# Nanobody design against a Pseudomonas DUF1493 family protein

Target sequence: MILASSLPDTELMKQLIELLDDEIGLPEHKSVGLHTAINLDLGCDGKDASELMEALEERFILDLVDFDPYRYFEPEGFDVFAKRRTKVRSRKVALTIGMLYQAIRQKHWNTAELERLVEKRV

Starting nanobody, numbered sequentially along the chain: EVQLLESGGGLVQPGGSLRLSCAASGRTSGINYMAWFRQAPGKERELVSEISREGNTKYADSVKGRFTISRDNSKNTLYLQMNSLKPEDTAVYYCNAYVMTGEWFQLYWGQGTLVTVSS

In silico complex, binder last:
Amino acid sequence: MILASSLPDTELMKQLIELLDDEIGLPEHKSVGLHTAINLDLGCDGKDASELMEALEERFILDLVDFDPYRYFEPEGFDVFAKRRTKVRSRKVALTIGMLYQAIRQKHWNTAELERLVEKRV
Amino acid sequence: EVQLLESGGGLVQPGGSLRLSCAASGRTSGINYMAWFRQAPGKERELVSEISREGNTKYADSVKGRFTISRDNSKNTLYLQMNSLKPEDTAVYYCNAYVMTGEWFQLYWGQGTLVTVSS
Repeated sequence: MILASSLPDTELMKQLIELLDDEIGLPEHKSVGLHTAINLDLGCDGKDASELMEALEERFILDLVDFDPYRYFEPEGFDVFAKRRTKVRSRKVALTIGMLYQAIRQKHWNTAELERLVEKRV
Repeated sequence: EVQLLESGGGLVQPGGSLRLSCAASGRTSGINYMAWFRQAPGKERELVSEISREGNTKYADSVKGRFTISRDNSKNTLYLQMNSLKPEDTAVYYCNAYVMTGEWFQLYWGQGTLVTVSS
């Protein structure tokens, strides 16, 4: 599914924003948007990132089989995954609030589909 | 730029009633939802009730039938009528507002008001 151009569902987005504030803390005096990258703009990484993904999976019953944490986060936060997946200090891909919202809406992660959001906005 | 101020907390006996108020001020036109949360000592903050701009309400199961959320748009004020209070309702109650402006989102929290239900 191509991501919708309409405004996001208000209740679902509110729940996501509340979870992000609880897990990683949102700026007190600054709004966040669909294009805000939790890793690159908000600094979510390491154990905070692994805990966030667990909370997302539990709260929204999100299928993360296709999710590769090394694509977005530093390996240390994903002890089980970190030592097997990546050897490269390449630039991390932006993981945006919009990607999280769409994954929650469709109940599963699809890396190629979700990342088209980031490419279209640049 | 949205300020939330709670009032109406206090000490009440089991079975009693209280009405909490939350006055919103500042740039309130973007407020999409308002809500009451509570946090008891040693517990996580939990949703008590919420109300949308359209007036749709939700309640935690533990308060359903006893608590009523409402808002007065002319006064930008959120209310929580709490009836049949129990010791388990003892907590700090927080007002919360969710603002949505286009594709931008922000949460605002009040300072909290203490409710104690005790004999």

All structures here are predicted, and every binding outcome is computed from them rather than measured.

## CDR3 against the target helix and loop

According to the structural model, Y98W/F105A greatly decreases binding in round 1. In the starting binder's CDR3, Y98 rests against target helix residues K14 and I17, while F105 lies among target P8, M13, I17 and V32 to L34. The variant cannot be placed reliably. Alanine probably leaves that largely hydrophobic patch uncovered, and tryptophan may crowd the helix.

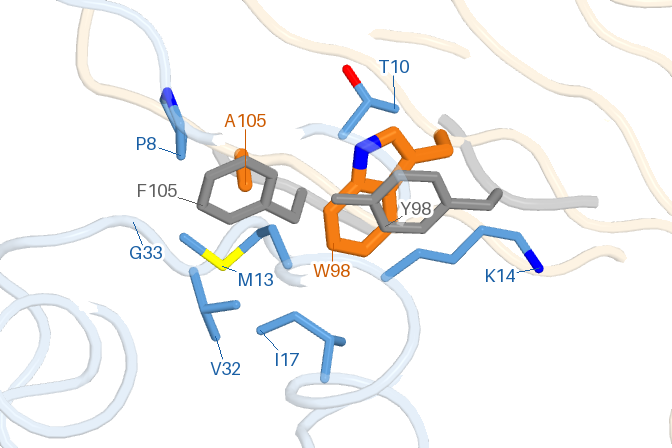
Y98W/F105A near target M13, K14, I17 and V32, with old side chains gray, new ones orange and target residues blue. Here and below, any dashes link polar atoms that lie close in one sampled model; some don't hold up in repeat predictions, and the text doesn't count them.

In round 2, predicted binding of the Y98M/L107M variant is severely impaired. Binder L107 normally lies along target I17, E18 and D21, sharing I17 with binder Y98. No dependable pose emerges with the methionines, which suggests that flexible hydrophobic chains do not readily replace this pairing of a ring and a branched side chain.

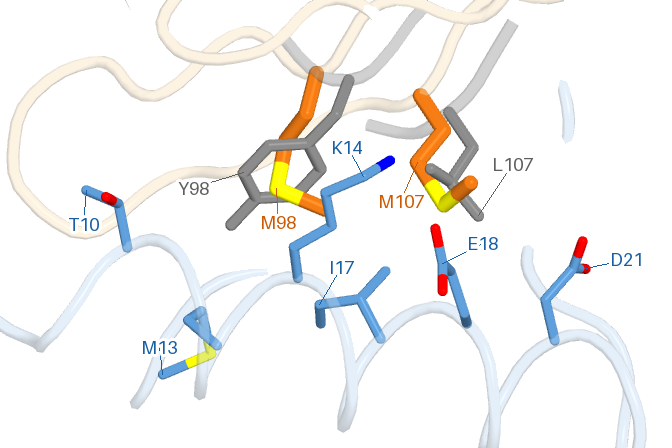
Y98M/L107M beside target K14, I17, E18 and D21.

Round 3 changes the binder by E103Y/F105A, and the predicted outcome is a decline in binding. Binder E103 touches target L34 and forms a backbone hydrogen bond with it. The variant's placement is uncertain. Tyrosine could in principle keep a backbone bond, so the missing F105 ring is the likelier cause.

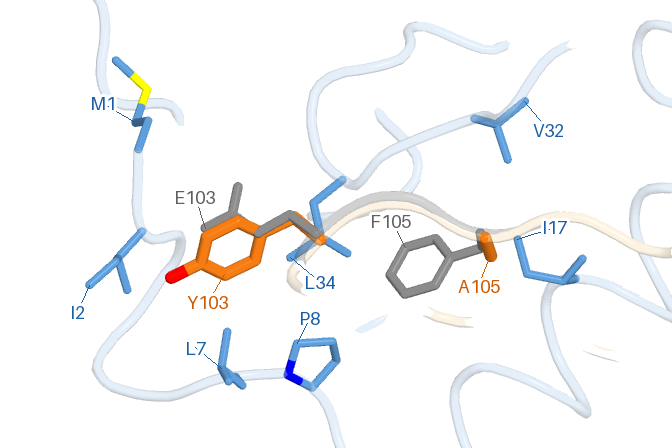
E103Y/F105A with target P8, I17, V32 and L34.

## CDR1, CDR2 and CDR3 around target K14

What E50W/E103H does to modelled binding in round 4 is weaken it sharply. Binder E50, in CDR2, forms a salt bridge with target K14 but also sits near the like charge of target E11. Tryptophan removes both attraction and repulsion while adding bulk, plausibly a poor trade. With no reliable pose, its effect cannot be separated from that of histidine at 103.

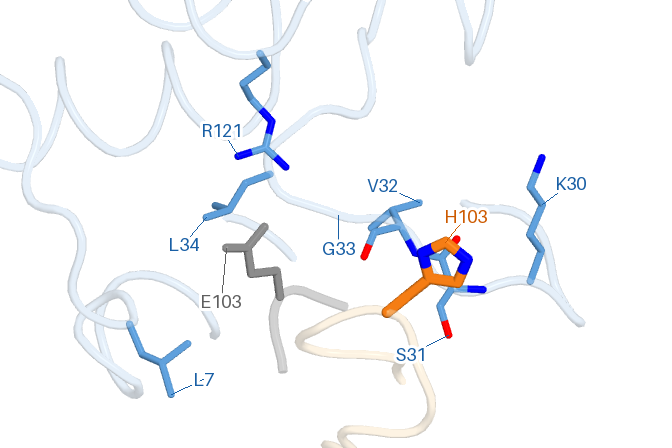
E103H near target G33 and L34, with the variant laid onto the incumbent's pose.

In round 5, the binder with Y33I/E103R is predicted to fall far short of the incumbent, still the starting design. Binder Y33, in CDR1, leans on target T10 and K14, and isoleucine may lack the reach to do so. Arginine also reverses the charge beside target L34. The model finds no convincing arrangement for this pair.

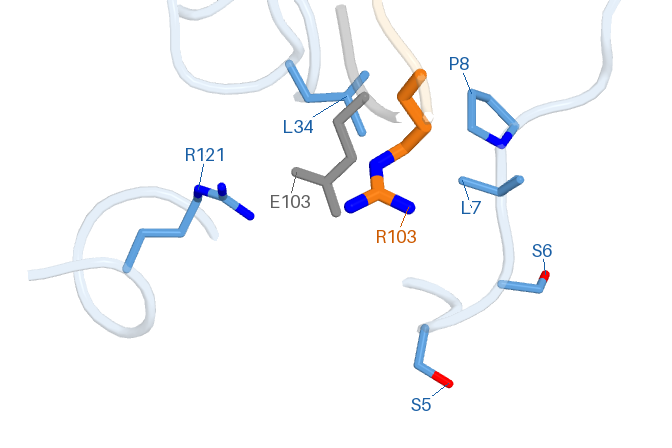
E103R near target L7, P8 and L34, with the variant laid onto the incumbent's pose.

According to the model, G30L/Y98F greatly increases binding in round 6, and this variant becomes the incumbent. Binder F98 keeps target K14 and I17 and adds M13. Elsewhere, binder Y33 gains target E11, and binder M100 gains target P8 and T10. Shedding the hydroxyl may let the ring settle against the nonpolar part of the helix. Position 30, in CDR1, makes no consistent target contact before or after, though an indirect contribution remains possible.

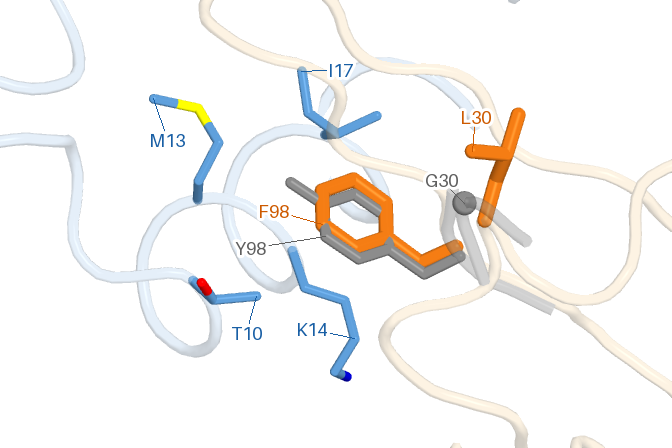
G30L/Y98F with target T10, M13, K14 and I17.

## CDR3 along target K30 to L34, and neighbouring contacts

Binding-wise, the W104F/L107I variant of round 7 is predicted to be heavily impaired. Binder W104 covers target loop residues S31, V32 and G33, which phenylalanine only grazes. Isoleucine at 107 keeps target I17 and E18 but loses D21, and binder Q106 loses its hydrogen bond to target S31. The broad indole seems better suited to this stretch of small residues.

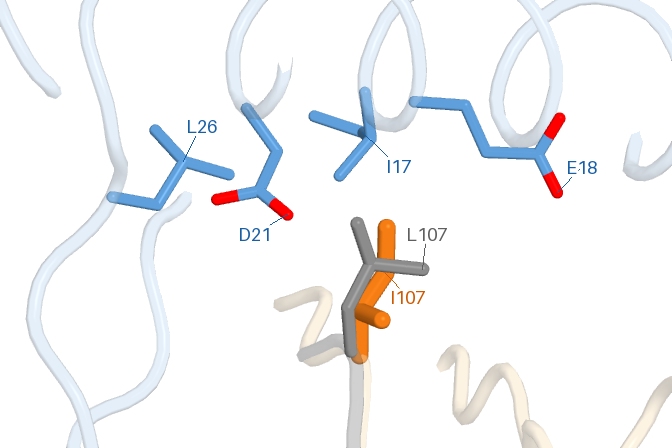
L107I beside target I17, E18, D21 and L26.

Round 8 brings the changes W104Y/F105L, and the outcome is a steep decline in computed binding. Tyrosine at 104 touches only target S31. Leucine at 105 keeps target M13, I17 and V32, including the backbone hydrogen bond to V32, but gives up G33 and L34. Binder Q106 again loses its bond to target S31. Backbone pairing apparently cannot make up for reduced side-chain coverage.

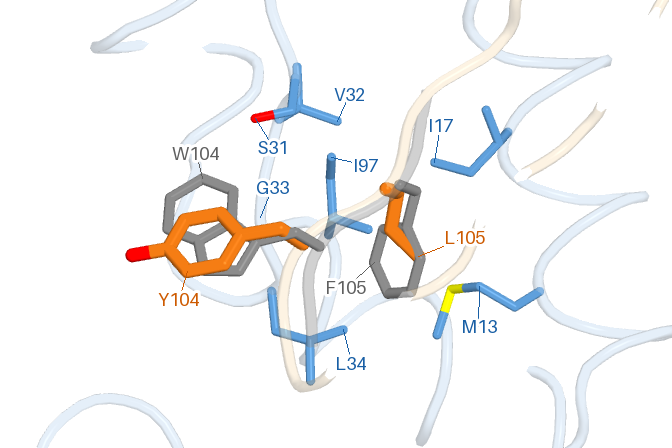
W104Y/F105L with target M13, I17 and S31 to L34.

In round 9, what Y33R/F105V does to predicted binding is weaken it greatly. Arginine at 33 gains a salt bridge with target E11 and keeps K14, but loses T10. Valine at 105 retains the backbone bond, yet its side chain meets only target M13 and I17, and binder F98 loses target M13. The new charge pair seems too little to offset the thinner hydrophobic core.

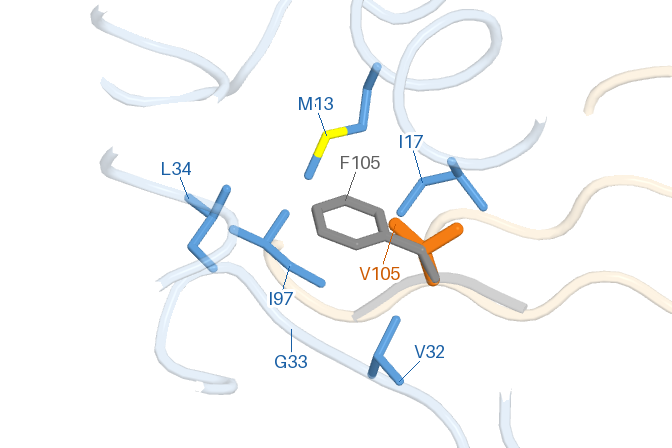
F105V with target M13, I17, V32 and L34.

The binder with Q106S/L107F is expected to underperform the incumbent by a wide margin in round 10. Binder Q106 lies against target K30 and S31 and hydrogen bonds to S31 and the E28 backbone. Serine is probably too short to span these, and phenylalanine at 107 may fit the helix poorly, but no trustworthy pose is available to check either idea.

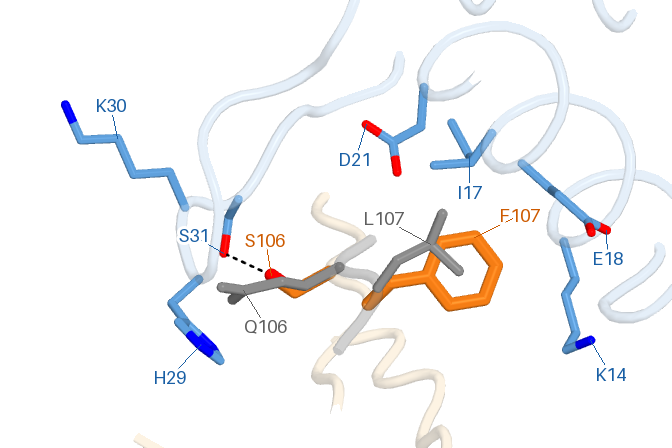
Q106S/L107F with target I17, E18, D21, K30 and S31.

In round 11, the structural model has Y33E/W104Y decreasing binding. Glutamate at 33 forms a salt bridge with target K14, but places a negative charge near target E11. Tyrosine at 104 moves to target G33 and H35, leaving S31 and V32. Binder N32 loses target T10, and binder Q106 loses target K30 and its bond to S31, so both sides of the interface appear to loosen.

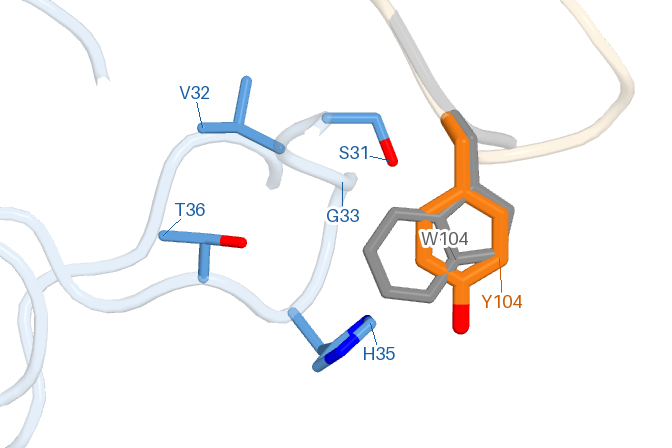
W104Y beside target S31, V32, G33 and H35.

Modelled binding of the M100F/W104K variant is badly impaired in round 12. Binder M100 touches target P8, T10 and M13, whereas phenylalanine meets L7 and P8, off the helix. Lysine at 104 reaches only target S31. Binder E103 no longer rests on target L34, and binder Q106 suffers the same losses as in round 11, suggesting that the indole also steadies its neighbours.

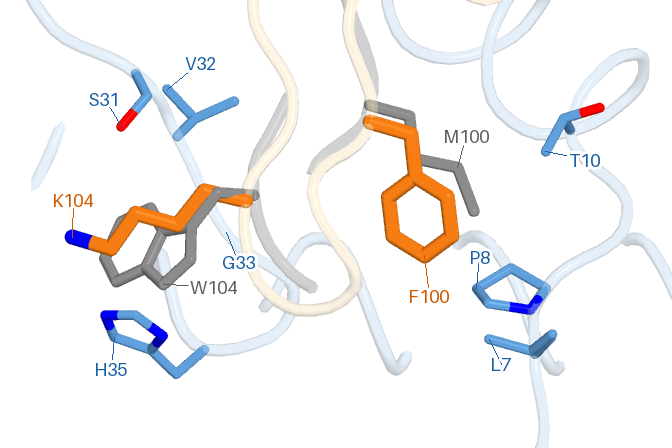
M100F/W104K with target L7, P8, T10 and S31 to G33.

Round 13 changes the binder by M100Q/Q106R, and the predicted outcome is an improvement in binding, making this the incumbent. Glutamine at 100 trades methionine's nonpolar contacts for a hydrogen bond to target T10. Arginine at 106 gives up the hydrogen bonds to target E28 and S31 and lies along H29, K30 and S31. Long polar side chains may suit these rim positions, although neither change is tested alone.

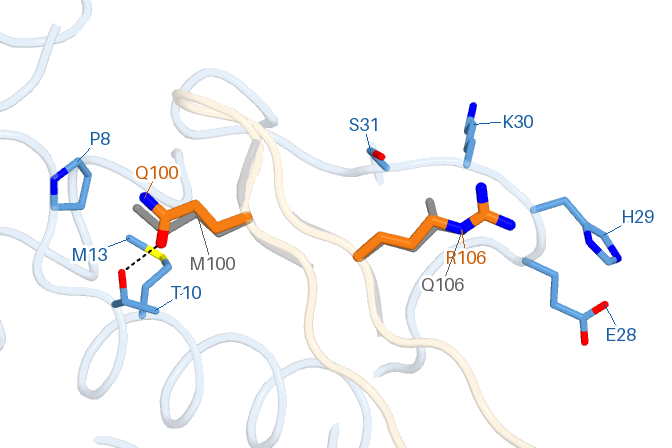
M100Q/Q106R with target T10, H29, K30 and S31.

## The helix's charged face and the adjoining hydrophobic patch

What Y33F/K58L does to computed binding in round 14 is weaken it drastically. In the incumbent, Y33 touches target T10, E11 and K14, and K58 in CDR2 forms a salt bridge with target E11. Neither replacement keeps a lasting contact, and the binder shifts on the target. The hydroxyl, the positive charge or both probably help to orient it.

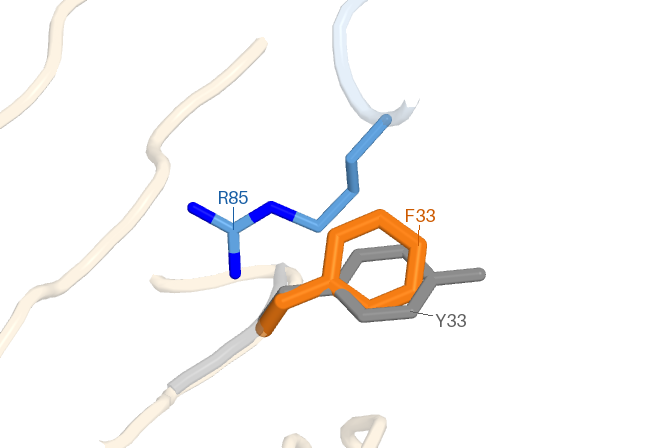
Y33F near target R85, with the incumbent laid onto the new pose.

In round 15, the binder with Y33T/F105I trails the incumbent by far in predicted binding. Both aromatic rings give way to smaller, beta-branched side chains, and the model settles on no clear pose. The likely cost is lost reach, towards target T10, E11 and K14 from position 33 and towards the target loop from 105.

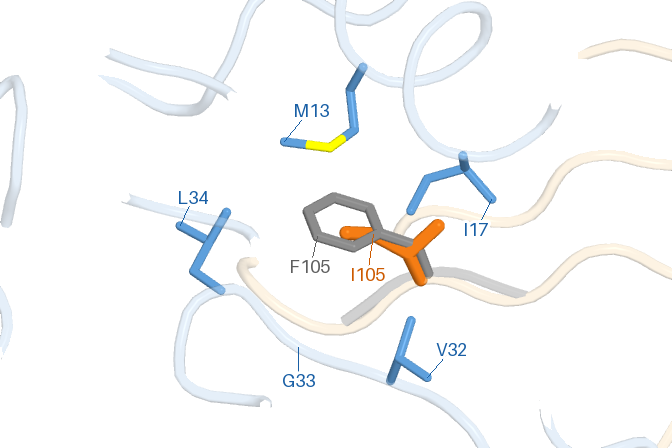
F105I with target M13, I17 and V32 to L34.

According to the model, N96K/L107K strongly decreases binding in round 16. Binder N96, at the base of CDR3, only brushes target E18. Lysines might seem to complement target E18 and D21, but the complex cannot be modelled with confidence. Losing leucine's hydrophobic contact with target I17, or partly burying a charge, could outweigh any attraction.

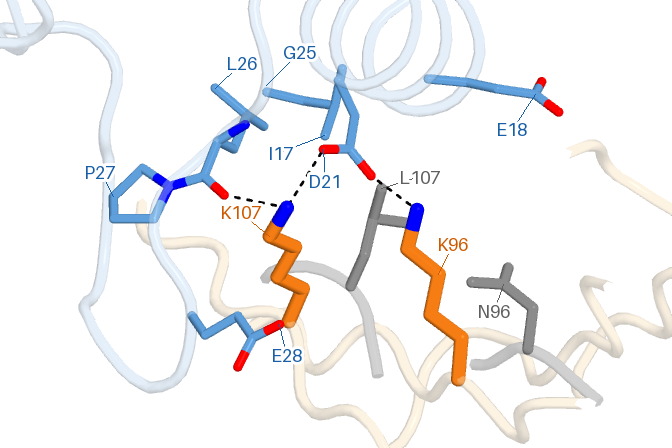
N96K/L107K beside target I17, E18 and D21.

Binding-wise, the W104Q/F105I variant of round 17 is computed to be greatly impaired. Glutamine at 104 retains only target S31. Isoleucine at 105 keeps target M13, I17 and V32 and the backbone bond, but loses G33 and L34, as leucine does. Binder Q100 also loses its hydrogen bond to target T10. Smaller side chains again seem to leave the loop poorly covered.

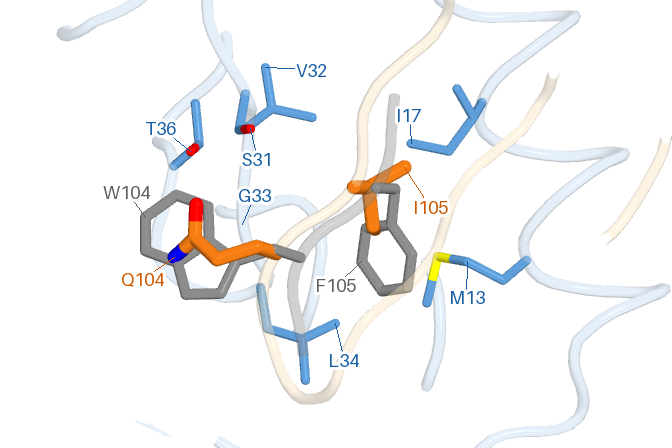
W104Q/F105I with target M13, I17 and S31 to L34.

Round 18 brings the changes F98L/W104F, and the outcome is a large decline in predicted binding. The incumbent's F98 spans target T10, M13, K14 and I17, a surface leucine may be too small to cover. This variant has no reliable pose, but round 7 suggests that phenylalanine at 104 also holds the target loop weakly.

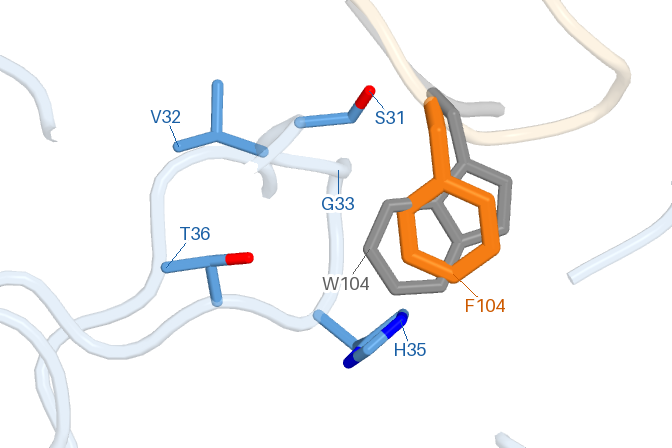
W104F beside target S31, V32 and G33.

## The whole interface

The best design comes from round 13. It carries G30L/Y98F/M100Q/Q106R and is predicted to bind far better than the starting nanobody, with moderate confidence in the modelled interface.

Final sequence: EVQLLESGGGLVQPGGSLRLSCAASGRTSLINYMAWFRQAPGKERELVSEISREGNTKYADSVKGRFTISRDNSKNTLYLQMNSLKPEDTAVYYCNAFVQTGEWFRLYWGQGTLVTVSS

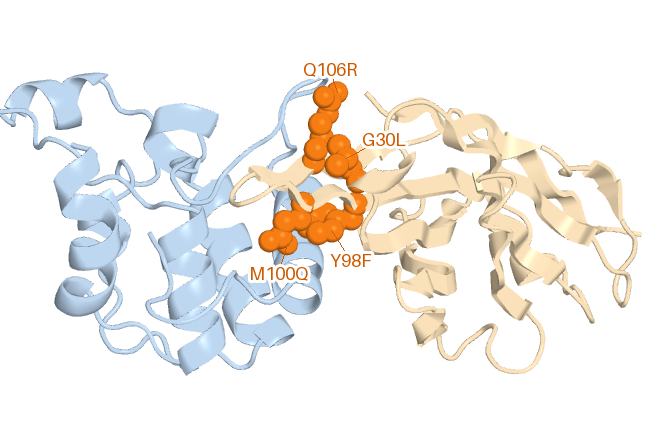
The final complex, with the target pale blue, the binder pale orange and side chains that differ from the start as orange spheres.

Because every change comes paired with another, preferences at single positions are inferences. The predictions favor an aromatic CDR3 core: F98 against the target helix, F105 bridging target M13 and I17 to the loop, and W104 over target S31 to G33. Binder L107 extends the hydrophobic contact, while the backbones of 103 and 105 pair with target L34 and V32.

Around that core, they favor binder Y33 against the helix and salt bridges from binder E50, K58 and framework R45 to target K14, E11 and D21, respectively. The rim accepts long polar side chains, with Q100 and R106 favored together. The predictions argue against shrinking the rings at 104 and 105, replacing Y33 or L107, departing from a phenyl-sized ring at 98, or trading the CDR2 charges for hydrophobic residues.